Stepwise mutation of a minibinder against the small subunit of Thermus arsenate reductase (azurin)

Target, Thermus arsenate reductase (azurin) small subunit: MVVSRRKALVYLGVAGAPVAMRKVFAQGERVRVADLAGLVPLQPVSFSYPDEGSPAILLDMGRPTYMGVGPKKSIVAYSALCQHMGCPTAFDPKEKLLVCPCHMSLYDPSRGGLCLEGPSISRLPRIVLEVAGGSVYAVGVAYGLIYGRASNA

Starting minibinder: MADILDGLTDEQIELYAEMLDNDPEFMKYMDFTPREKAIFEALRELQKRYGREATPEEFRRYFQ

Structure prediction before any mutation:
């Protein structure tokens, strides 16, 4: 386990350390995901990022959340692929969790994709968002490797 | 009160520590459980003590 020094420009996960790299931030293409005004709290929006083989879920949690964007700091996104074996997760609006049906891993999108339960030991990689001109854009991936990829690029 | 460390993984500890560093304003808006509040209190104290982010091992020792 390594100490990380996080930098705004490049989240190397490598916040400085040769000993080890914290989670790698991969800045990617800026892709428009949704209209800000069209988001409905707790109604997920499916998209793909950084490529068409990488399903992701955009959520307006309706309240402030860790690293949330937007006027209520409530908008987040994560890779949809469970970190255990890559099954697509789905959002449960009643429990407000992302649920993997294969082995019942539970992830909390309001707490950075924290794995609460199940066989996964990793959080969900976060899709880094930017709000500009009334739109929500995906601009990168943080906090781990999307399941099945060699890089998030 | 239940043991704060029960079922807590190193990655969970690291994520809680990351929250304090990356989004300190988030702390004002989230309704944390009593267990989570205790975790954050310990992490804040250790960060002050060490001048850096505590490791999961250092965090666990705080409760021993």
């Amino acid at each position: 386990m390594v100490v990380s020094r996080r930098k705004a420009l490049v989240y190397l996960g490598v916040a400085g350390a040769p000993v080890a790299m914290r989670k790698v931030f991969a800045q990617g293409e800026r892709v428009r995901v949704a209209d800000l005004a069209g988001l409905v709290p707790l109604q997920p929006v499916s998209f793909s990022y950084p490529d068409e083989g990488s399903p992701a879920i955009l959520l307006d949690m309706g309240r402030p959340t860790y690293m949330g964007v937007g006027p209520k700091k409530s908008i987040v996104a994560y890779s949809a692929l469970c970190q255990h074996m890559g099954c697509p997760t789905a959002f449960d609006p009643k429990e407000k969790l992302l649920v993997c049906p294969c082995h019942m891993s539970l992830y909390d999108p309001s707490r950075g994709g924290l794995c609460l339960e199940g066989p996964s030991i990793s959080r969900l990689p976060r899709i880094v968002l930017e709000v500009a001109g009334g739109s929500v854009y995906a601009v990168g991936v943080a906090y781990g490797l999307i399941y099945g990829r060699a890089s998030n690029a | 009160m239940a043991d704060i460390l029960d079922g807590l993984t190193d990655e969970q500890i690291e994520l809680y520590a990351e929250m304090l560093d990356n989004d300190p304003e988030f702390m004002k808006y989230m309704d944390f459980t009593p267990r989570e509040k205790a975790i954050f209190e310990a992490l804040r104290e250790l960060q002050k003590r060490y001048g850096r982010e505590a490791t999961p091992e250092e965090f666990r020792r705080y409760f021993q």

All structures were computed rather than measured, and every effect on binding is a prediction drawn from them.

In step 1, once F26I was in the binder, predicted affinity was much higher. F26, in the second helix, had rested on target T65 and Y66, whereas I26 touched only Y66. The binder shifted, so that its M30 reached T65 and Y66 and its D31 formed a salt bridge with target R63, while its D23 left Y66 and M67. The smaller hydrophobic side chain probably let neighboring residues settle against this target loop. The variant became the parent sequence, the best design so far and the basis for further mutation.

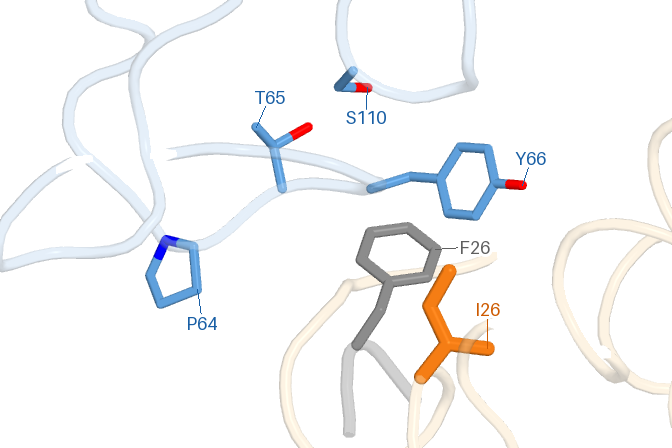
F26I (old side chain gray, new side chain orange) beside target P64, T65, Y66 and S110 (blue). Dashes in these pictures mark polar contacts in a single prediction; the discussion ignores those that don't recur across predictions.

Relative to the parent sequence, L5A/E11N/E18L (step 2) greatly weakened the predicted association. In the first helix, E11 had packed on target S122 and hydrogen bonded to the R123 backbone, but N11 made no lasting contact. L18 kept the packing on target Y143 but gave up the glutamate's hydrogen bond to Y66 and salt bridge with R123. Position 5 lay outside the interface. The binder moved and its Q12 left target L114 and C115, suggesting a loosened first helix.

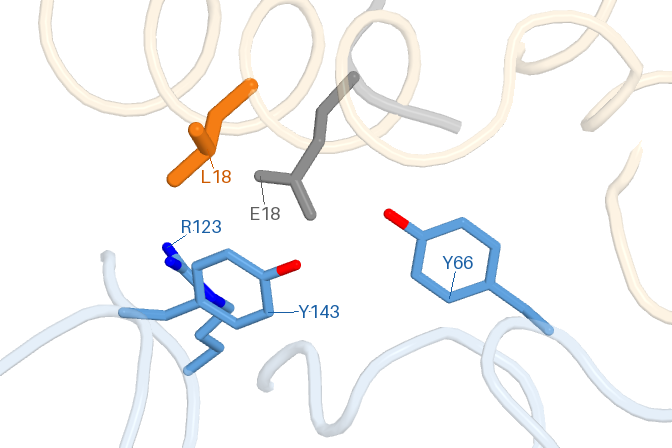
E18L with target Y66, R123 and Y143.

With I26F/M30P/K48R (step 3), predicted binding went down sharply. The restored F26 made no steady contact where I26 had met target Y66. M30, in the loop after the second helix, had spanned target T65, Y66, S110 and R111, while P30 touched only R63. Proline is short and restricts the backbone, so it probably could not replace the reach of methionine. Position 48 was clear of the target in both designs.

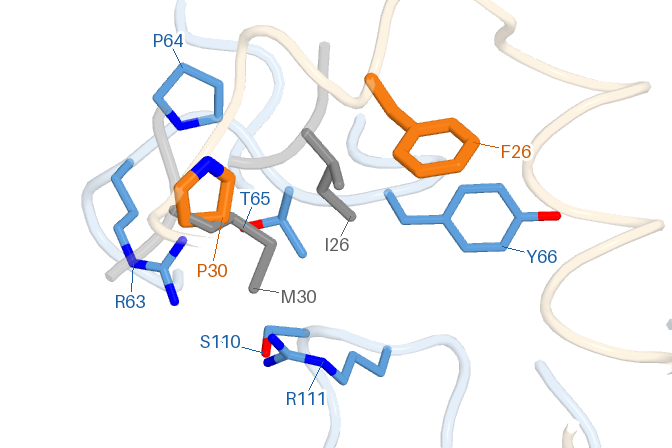
M30P and I26F with target R63 to Y66, S110 and R111.

Predicted binding after E11D/F32M/E36Q (step 4) was greatly reduced, and the binder could not be placed with confidence. In the parent sequence, E11 reached the target R123 backbone, F32 packed on target R111, and E36, in the third helix, formed a salt bridge with R111. Shortening the first, removing the ring of the second and neutralizing the third may have disturbed both sites together.

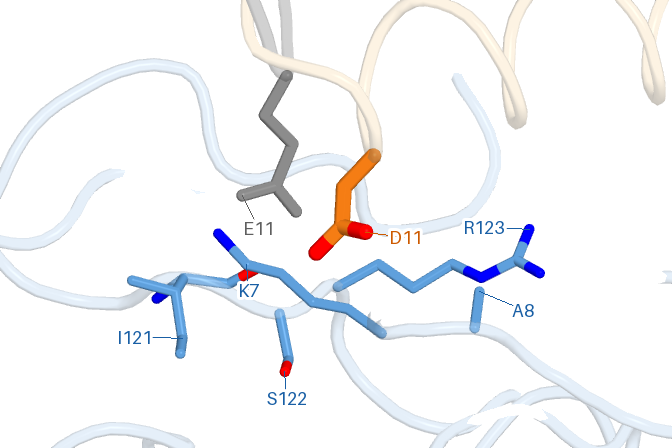
E11D with target residues including I121, S122 and R123.

Once Y16F/Y29F/F32M was introduced in step 5, predicted affinity was much lower. Y16 had packed on target L114 and F32 on R111, and neither replacement held its contact. F29 stayed on target P64 but left T65. In the shifted complex, binder Q12 also lost its hydrogen bond to the C115 backbone. Chemically conservative changes thus thinned the packing in several places, although no single one could be blamed.

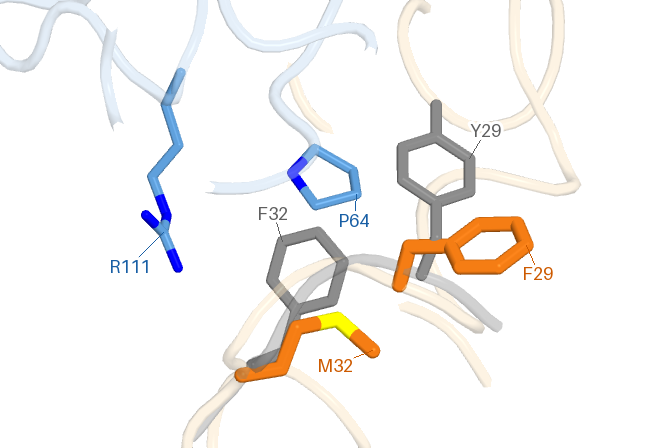
Y29F and F32M with target P64 and R111, the old binder superimposed on the new pose.

In step 6, L15W/E18D/D21R weakened the modeled association relative to the parent sequence. W15 kept the leucine's contacts with target L114 and R123 and added G112. The shorter D18 retained the salt bridge with R123 but no longer reached Y66 or Y143, and position 21 only grazed the target. Binder Q12 lost its packing on L114, and D31 its salt bridge with R63. The bulky indole may have crowded its neighbors, or the lost tyrosine contacts may have mattered more.

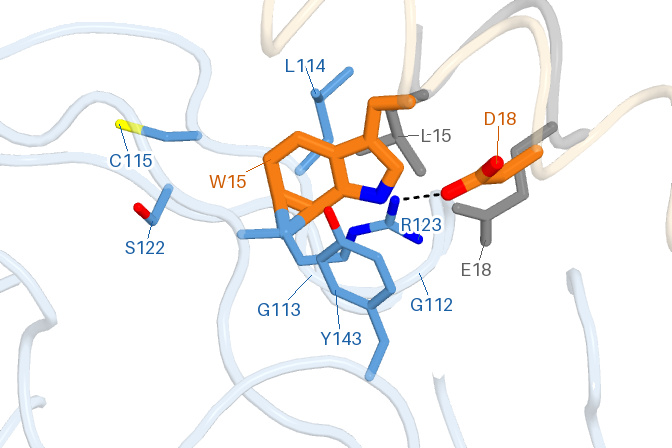
L15W and E18D with target G112 to C115, S122, R123 and Y143.

With L15E/E18N/N22W/E36Y (step 7), predicted binding fell steeply, and no reliable complex emerged. The mutations put a charge where L15 had packed on target L114, removed the acids that paired with target R123 and R111, and placed a large ring where N22 had hydrogen bonded to Y66. Any of these could have contributed.

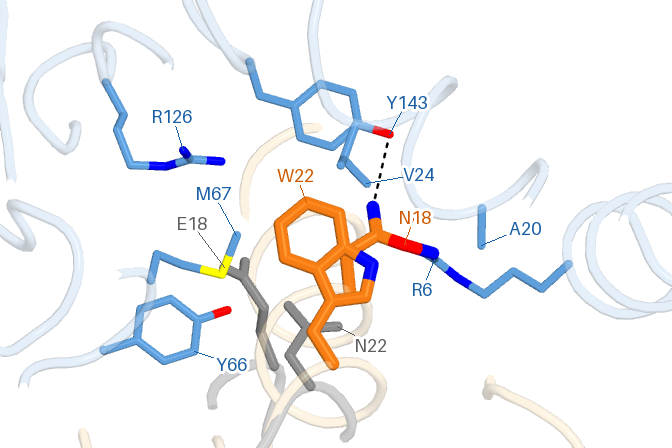
N22W and E18N with target residues including Y66, M67 and Y143.

Predicted binding after E18P/Y29L/E36L (step 8) was far weaker, again without a dependable placement. Proline lacks the amide hydrogen that a helix needs, so P18 may have distorted the first helix where it faced target Y66, R123 and Y143. The variant also lacked the ring that had lain on target P64 and T65 and the charge that had paired with R111.

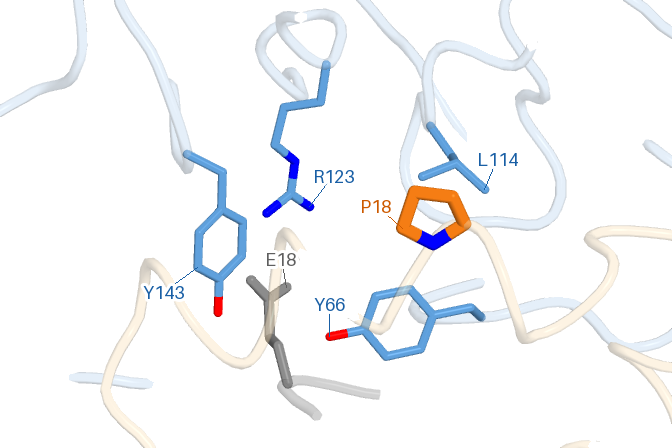
E18P with target Y66, L114, R123 and Y143, the variant superimposed on the earlier pose.

Once E18M/N22I/Y29I was in place in step 9, predicted affinity was much lower and the binding mode was uncertain. Both E18 and N22 had hydrogen bonded to target Y66, which methionine and isoleucine side chains could not be expected to do. Losing these polar partners together with the Y29 ring may have left too little to position the binder on that loop.

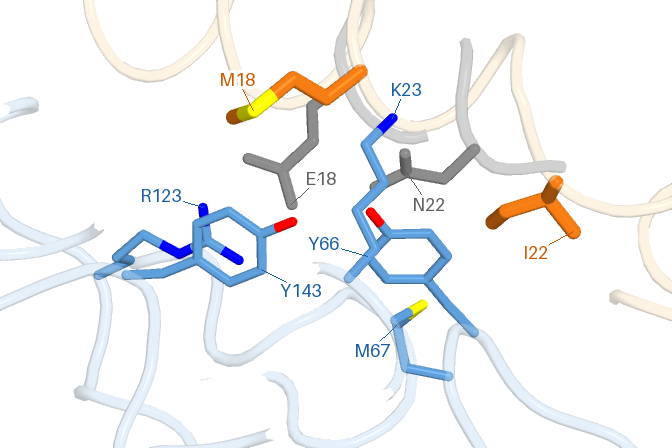
E18M and N22I with target residues including Y66, R123 and Y143, the variant superimposed on the earlier pose.

Relative to the parent sequence, E11N/L15T/E18L (step 10) strengthened the predicted association. T15 kept the packing on target L114 and R123 and added a hydrogen bond to R123, which leucine could not offer. N11 held the R123 backbone and packed on I121 as well as S122, and binder Q12 gained a hydrogen bond to the target L116 backbone. L18 packed only on Y143. E11N and E18L had fared poorly in step 2, with L5A in place of L15T, so the threonine hydroxyl may have compensated for the lost salt bridge. All three mutations were carried forward.

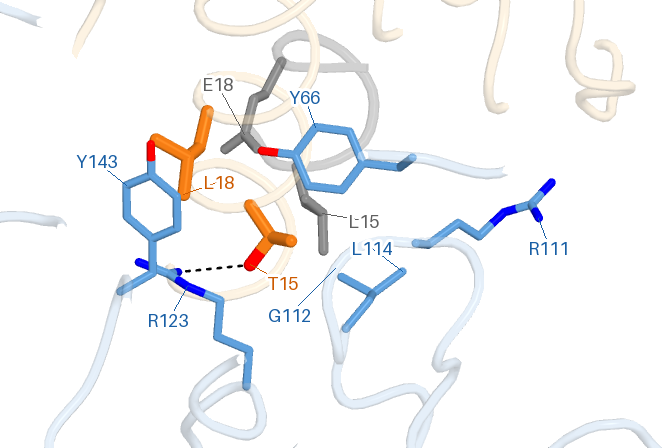
E18L and L15T with target residues including L114, R123 and Y143.

With L18I/N22Q/D23L (step 11), predicted binding went down. I18 touched target K23 and R123 in addition to Y143, and its backbone hydrogen bonded to Y66. The longer Q22 bonded to the target M67 backbone, giving up the hydrogen bonds of N22 to Y66 and Y143. Binder position 23 made no stable contact either way. Binder E14 gained salt bridges with target R22 and R123, while Q12 lost its bond to L116. The new contacts apparently did not make up for those surrendered.

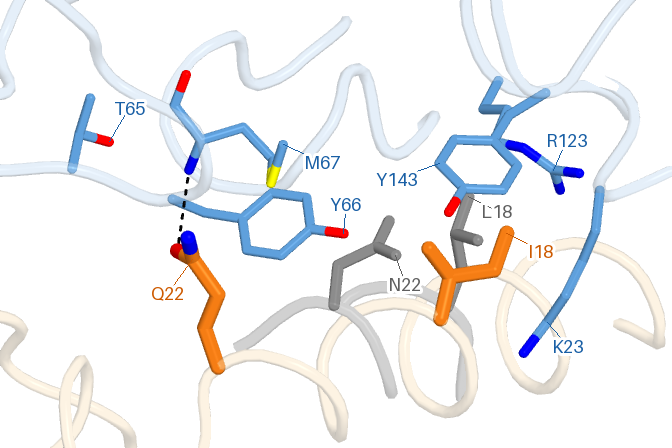
N22Q and L18I with target residues including Y66, M67 and Y143, the old binder superimposed on the new pose.

Predicted binding after N11T/Y29R/D31S/F32Y (step 12) was severely reduced, with no trustworthy pose. Threonine may have been unable to reach the target R123 backbone as N11 had. D31S removed the salt bridge with target R63 while Y29R brought a positive charge near that arginine, plausibly replacing attraction with repulsion. The effect of adding a hydroxyl to F32, beside target R111, was unresolved.

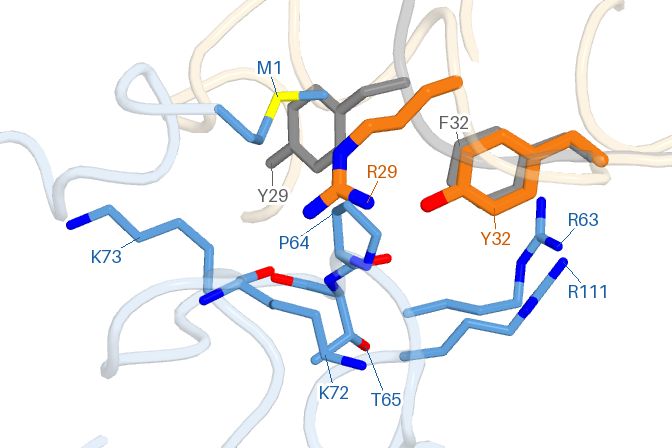
Y29R and F32Y with target residues including R63, P64 and R111, the variant superimposed on the earlier pose.

Once E14S/D21N/Y29F/F32E was introduced in step 13, predicted affinity was much lower and no convincing complex was obtained. E14 had only brushed target R123, and D21 had no persistent partner. Y29 had packed on target P64 and F32 on R111. Since phenylalanine keeps the ring and glutamate might have suited an arginine, the earlier contacts offered no clear explanation.

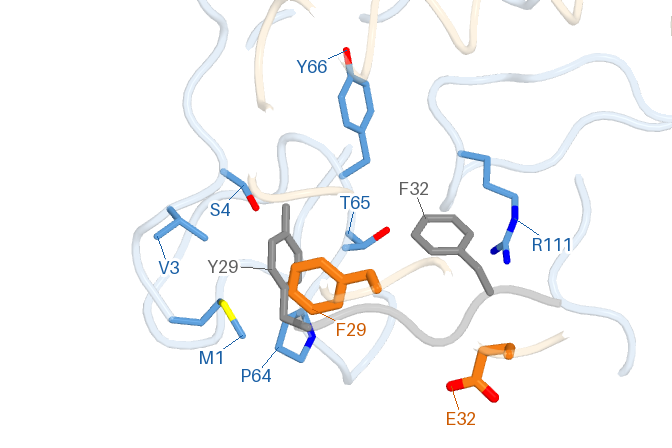
Y29F and F32E with target residues including P64, T65 and R111, the variant superimposed on the earlier pose.

In step 14, D3E/L5A/D21A/F63V strengthened the modeled association relative to the parent sequence. None of these binder positions touched the target steadily, before or after. The pose shifted, bringing binder Y29 onto target T65 while Q12 lost its bond to L116 and M30 left Y66. These contacts did not explain the gain, which may have been indirect. The variant became the parent sequence.

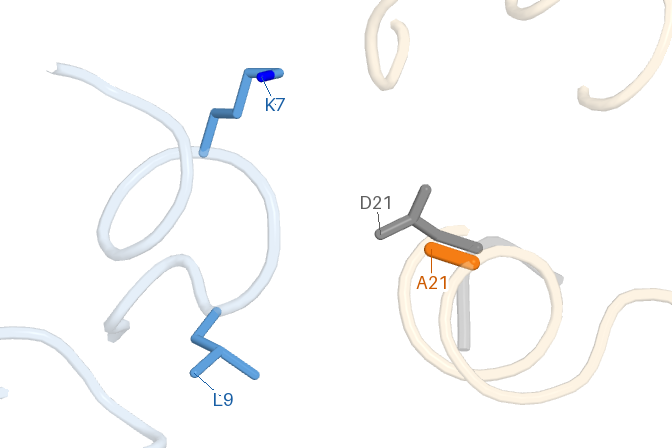
D21A with target K7 and L9.

With F32K/E41D/E53K (step 15), predicted binding went up. K32 only skimmed target R111, on which F32 had packed, and positions 41 and 53 stayed off the interface. Binder D23 now packed on target M67 and hydrogen bonded to its backbone, and I26 reached P64, while Y29 left T65 and M30 left T65 and S110. A closer fit around M67 may have helped, but it could not be assigned to one mutation. All three were retained.

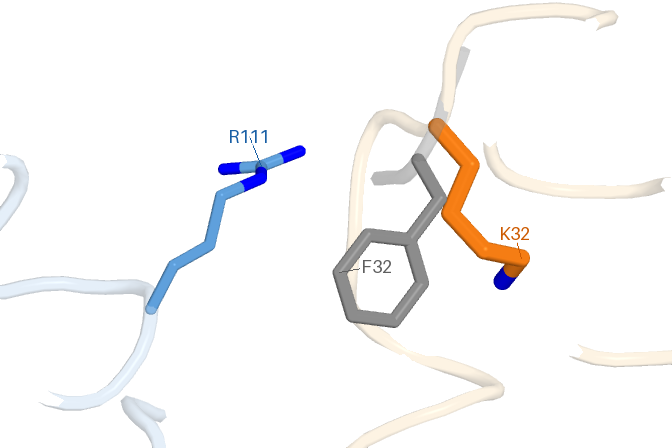
F32K with target R111.

Predicted binding after N11A (step 16) was greatly reduced. N11 had packed on target I121 and S122 and hydrogen bonded to the R123 backbone, whereas alanine scarcely reached I121. The binder shifted, its T15 lost the hydrogen bond to R123, and its D23 came away from M67. This single mutation suggested that the contacts of position 11 helped to align the whole first helix.

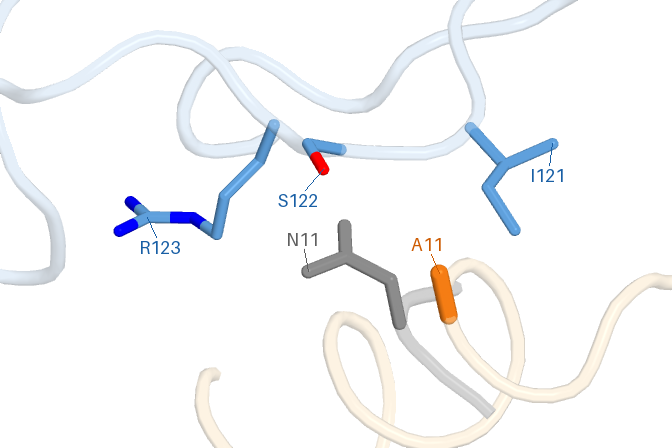
N11A with target I121, S122 and R123.

Once L18G/I26V/D31G was in the sequence in step 17, predicted affinity was much lower, and the binder had no well-defined position. Each mutation trimmed an interface side chain: L18 had packed on target Y143, I26 on P64, T65 and Y66, and D31 had paired with R63. The glycines may also have made the first helix and the loop more flexible.

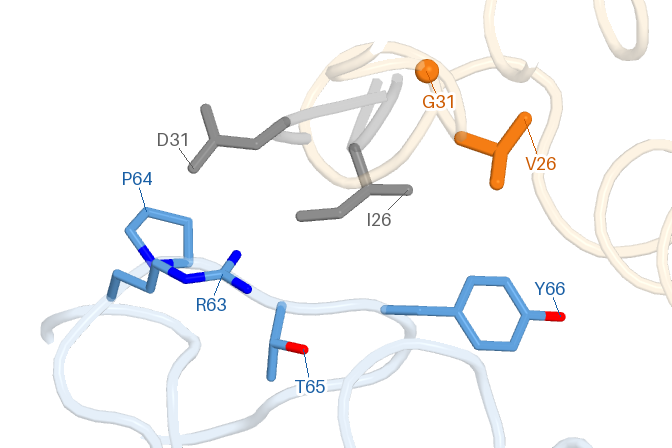
I26V and D31G with target R63, P64, T65 and Y66.

Relative to the parent sequence, L18E/N22E/I26F/M30T (step 18) greatly weakened the predicted association. E18 regained a salt bridge with target R123 and hydrogen bonded to Y143, but binder E14 lost its own salt bridge with R123, perhaps through competition. E22 kept a hydrogen bond to Y143 and lost Y66. F26 lacked the contact of I26 with target P64, and the shorter T30 hardly reached R111. The restored charge pair evidently did not offset the poorer fit elsewhere.

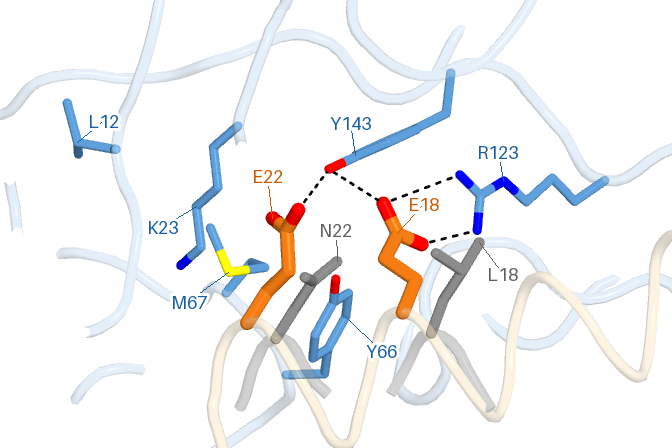
N22E and L18E with target residues including Y66, R123 and Y143.

The best design was that of step 15, which combined the mutations of steps 1, 10, 14 and 15. Its interface was modeled with confidence, and it was predicted to bind far better than the starting design.

Final minibinder: MAEIADGLTDNQIETYALMLANDPEIMKYMDKTPREKAIFDALRELQKRYGRKATPEEFRRYVQ

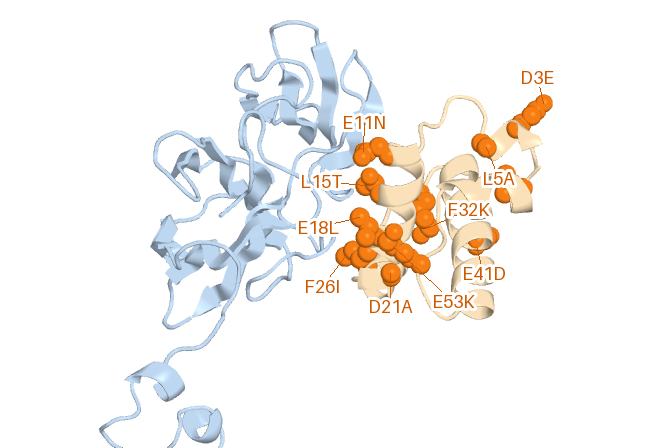
The final complex, with the target pale blue, the binder pale orange and side chains that differ from the start as orange spheres.

Overall, the predictions favored a first helix held to target L114, C115 and I121 to R123 by hydrogen bonds and close packing. This called for a polar side chain able to reach the R123 backbone at binder position 11 (asparagine), a small hydroxyl-bearing one at 15 (threonine), Q12 and Y16 against L114, and an acid at 14 near R123. Leucine at 18 suited target Y143 when accompanied by T15, and the short amide of N22 linked Y66 and Y143.

Along the target loop from R63 to M67, the predictions favored a medium-sized aliphatic residue at binder position 26 (isoleucine), tyrosine at 29 on P64, and D23 against M67. The target arginines were matched by acids, D31 for R63 and E36 for R111, with the flexible M19 and M30 also packing on R111. The clearest things to avoid were alanine at 11 and phenylalanine at 26, the only positions tested singly. Proline or glycine at the interface, replacement of N22, Y29 or M30, and removal of the acids at 31 and 36 were also disfavored, though only ever in combination with other mutations.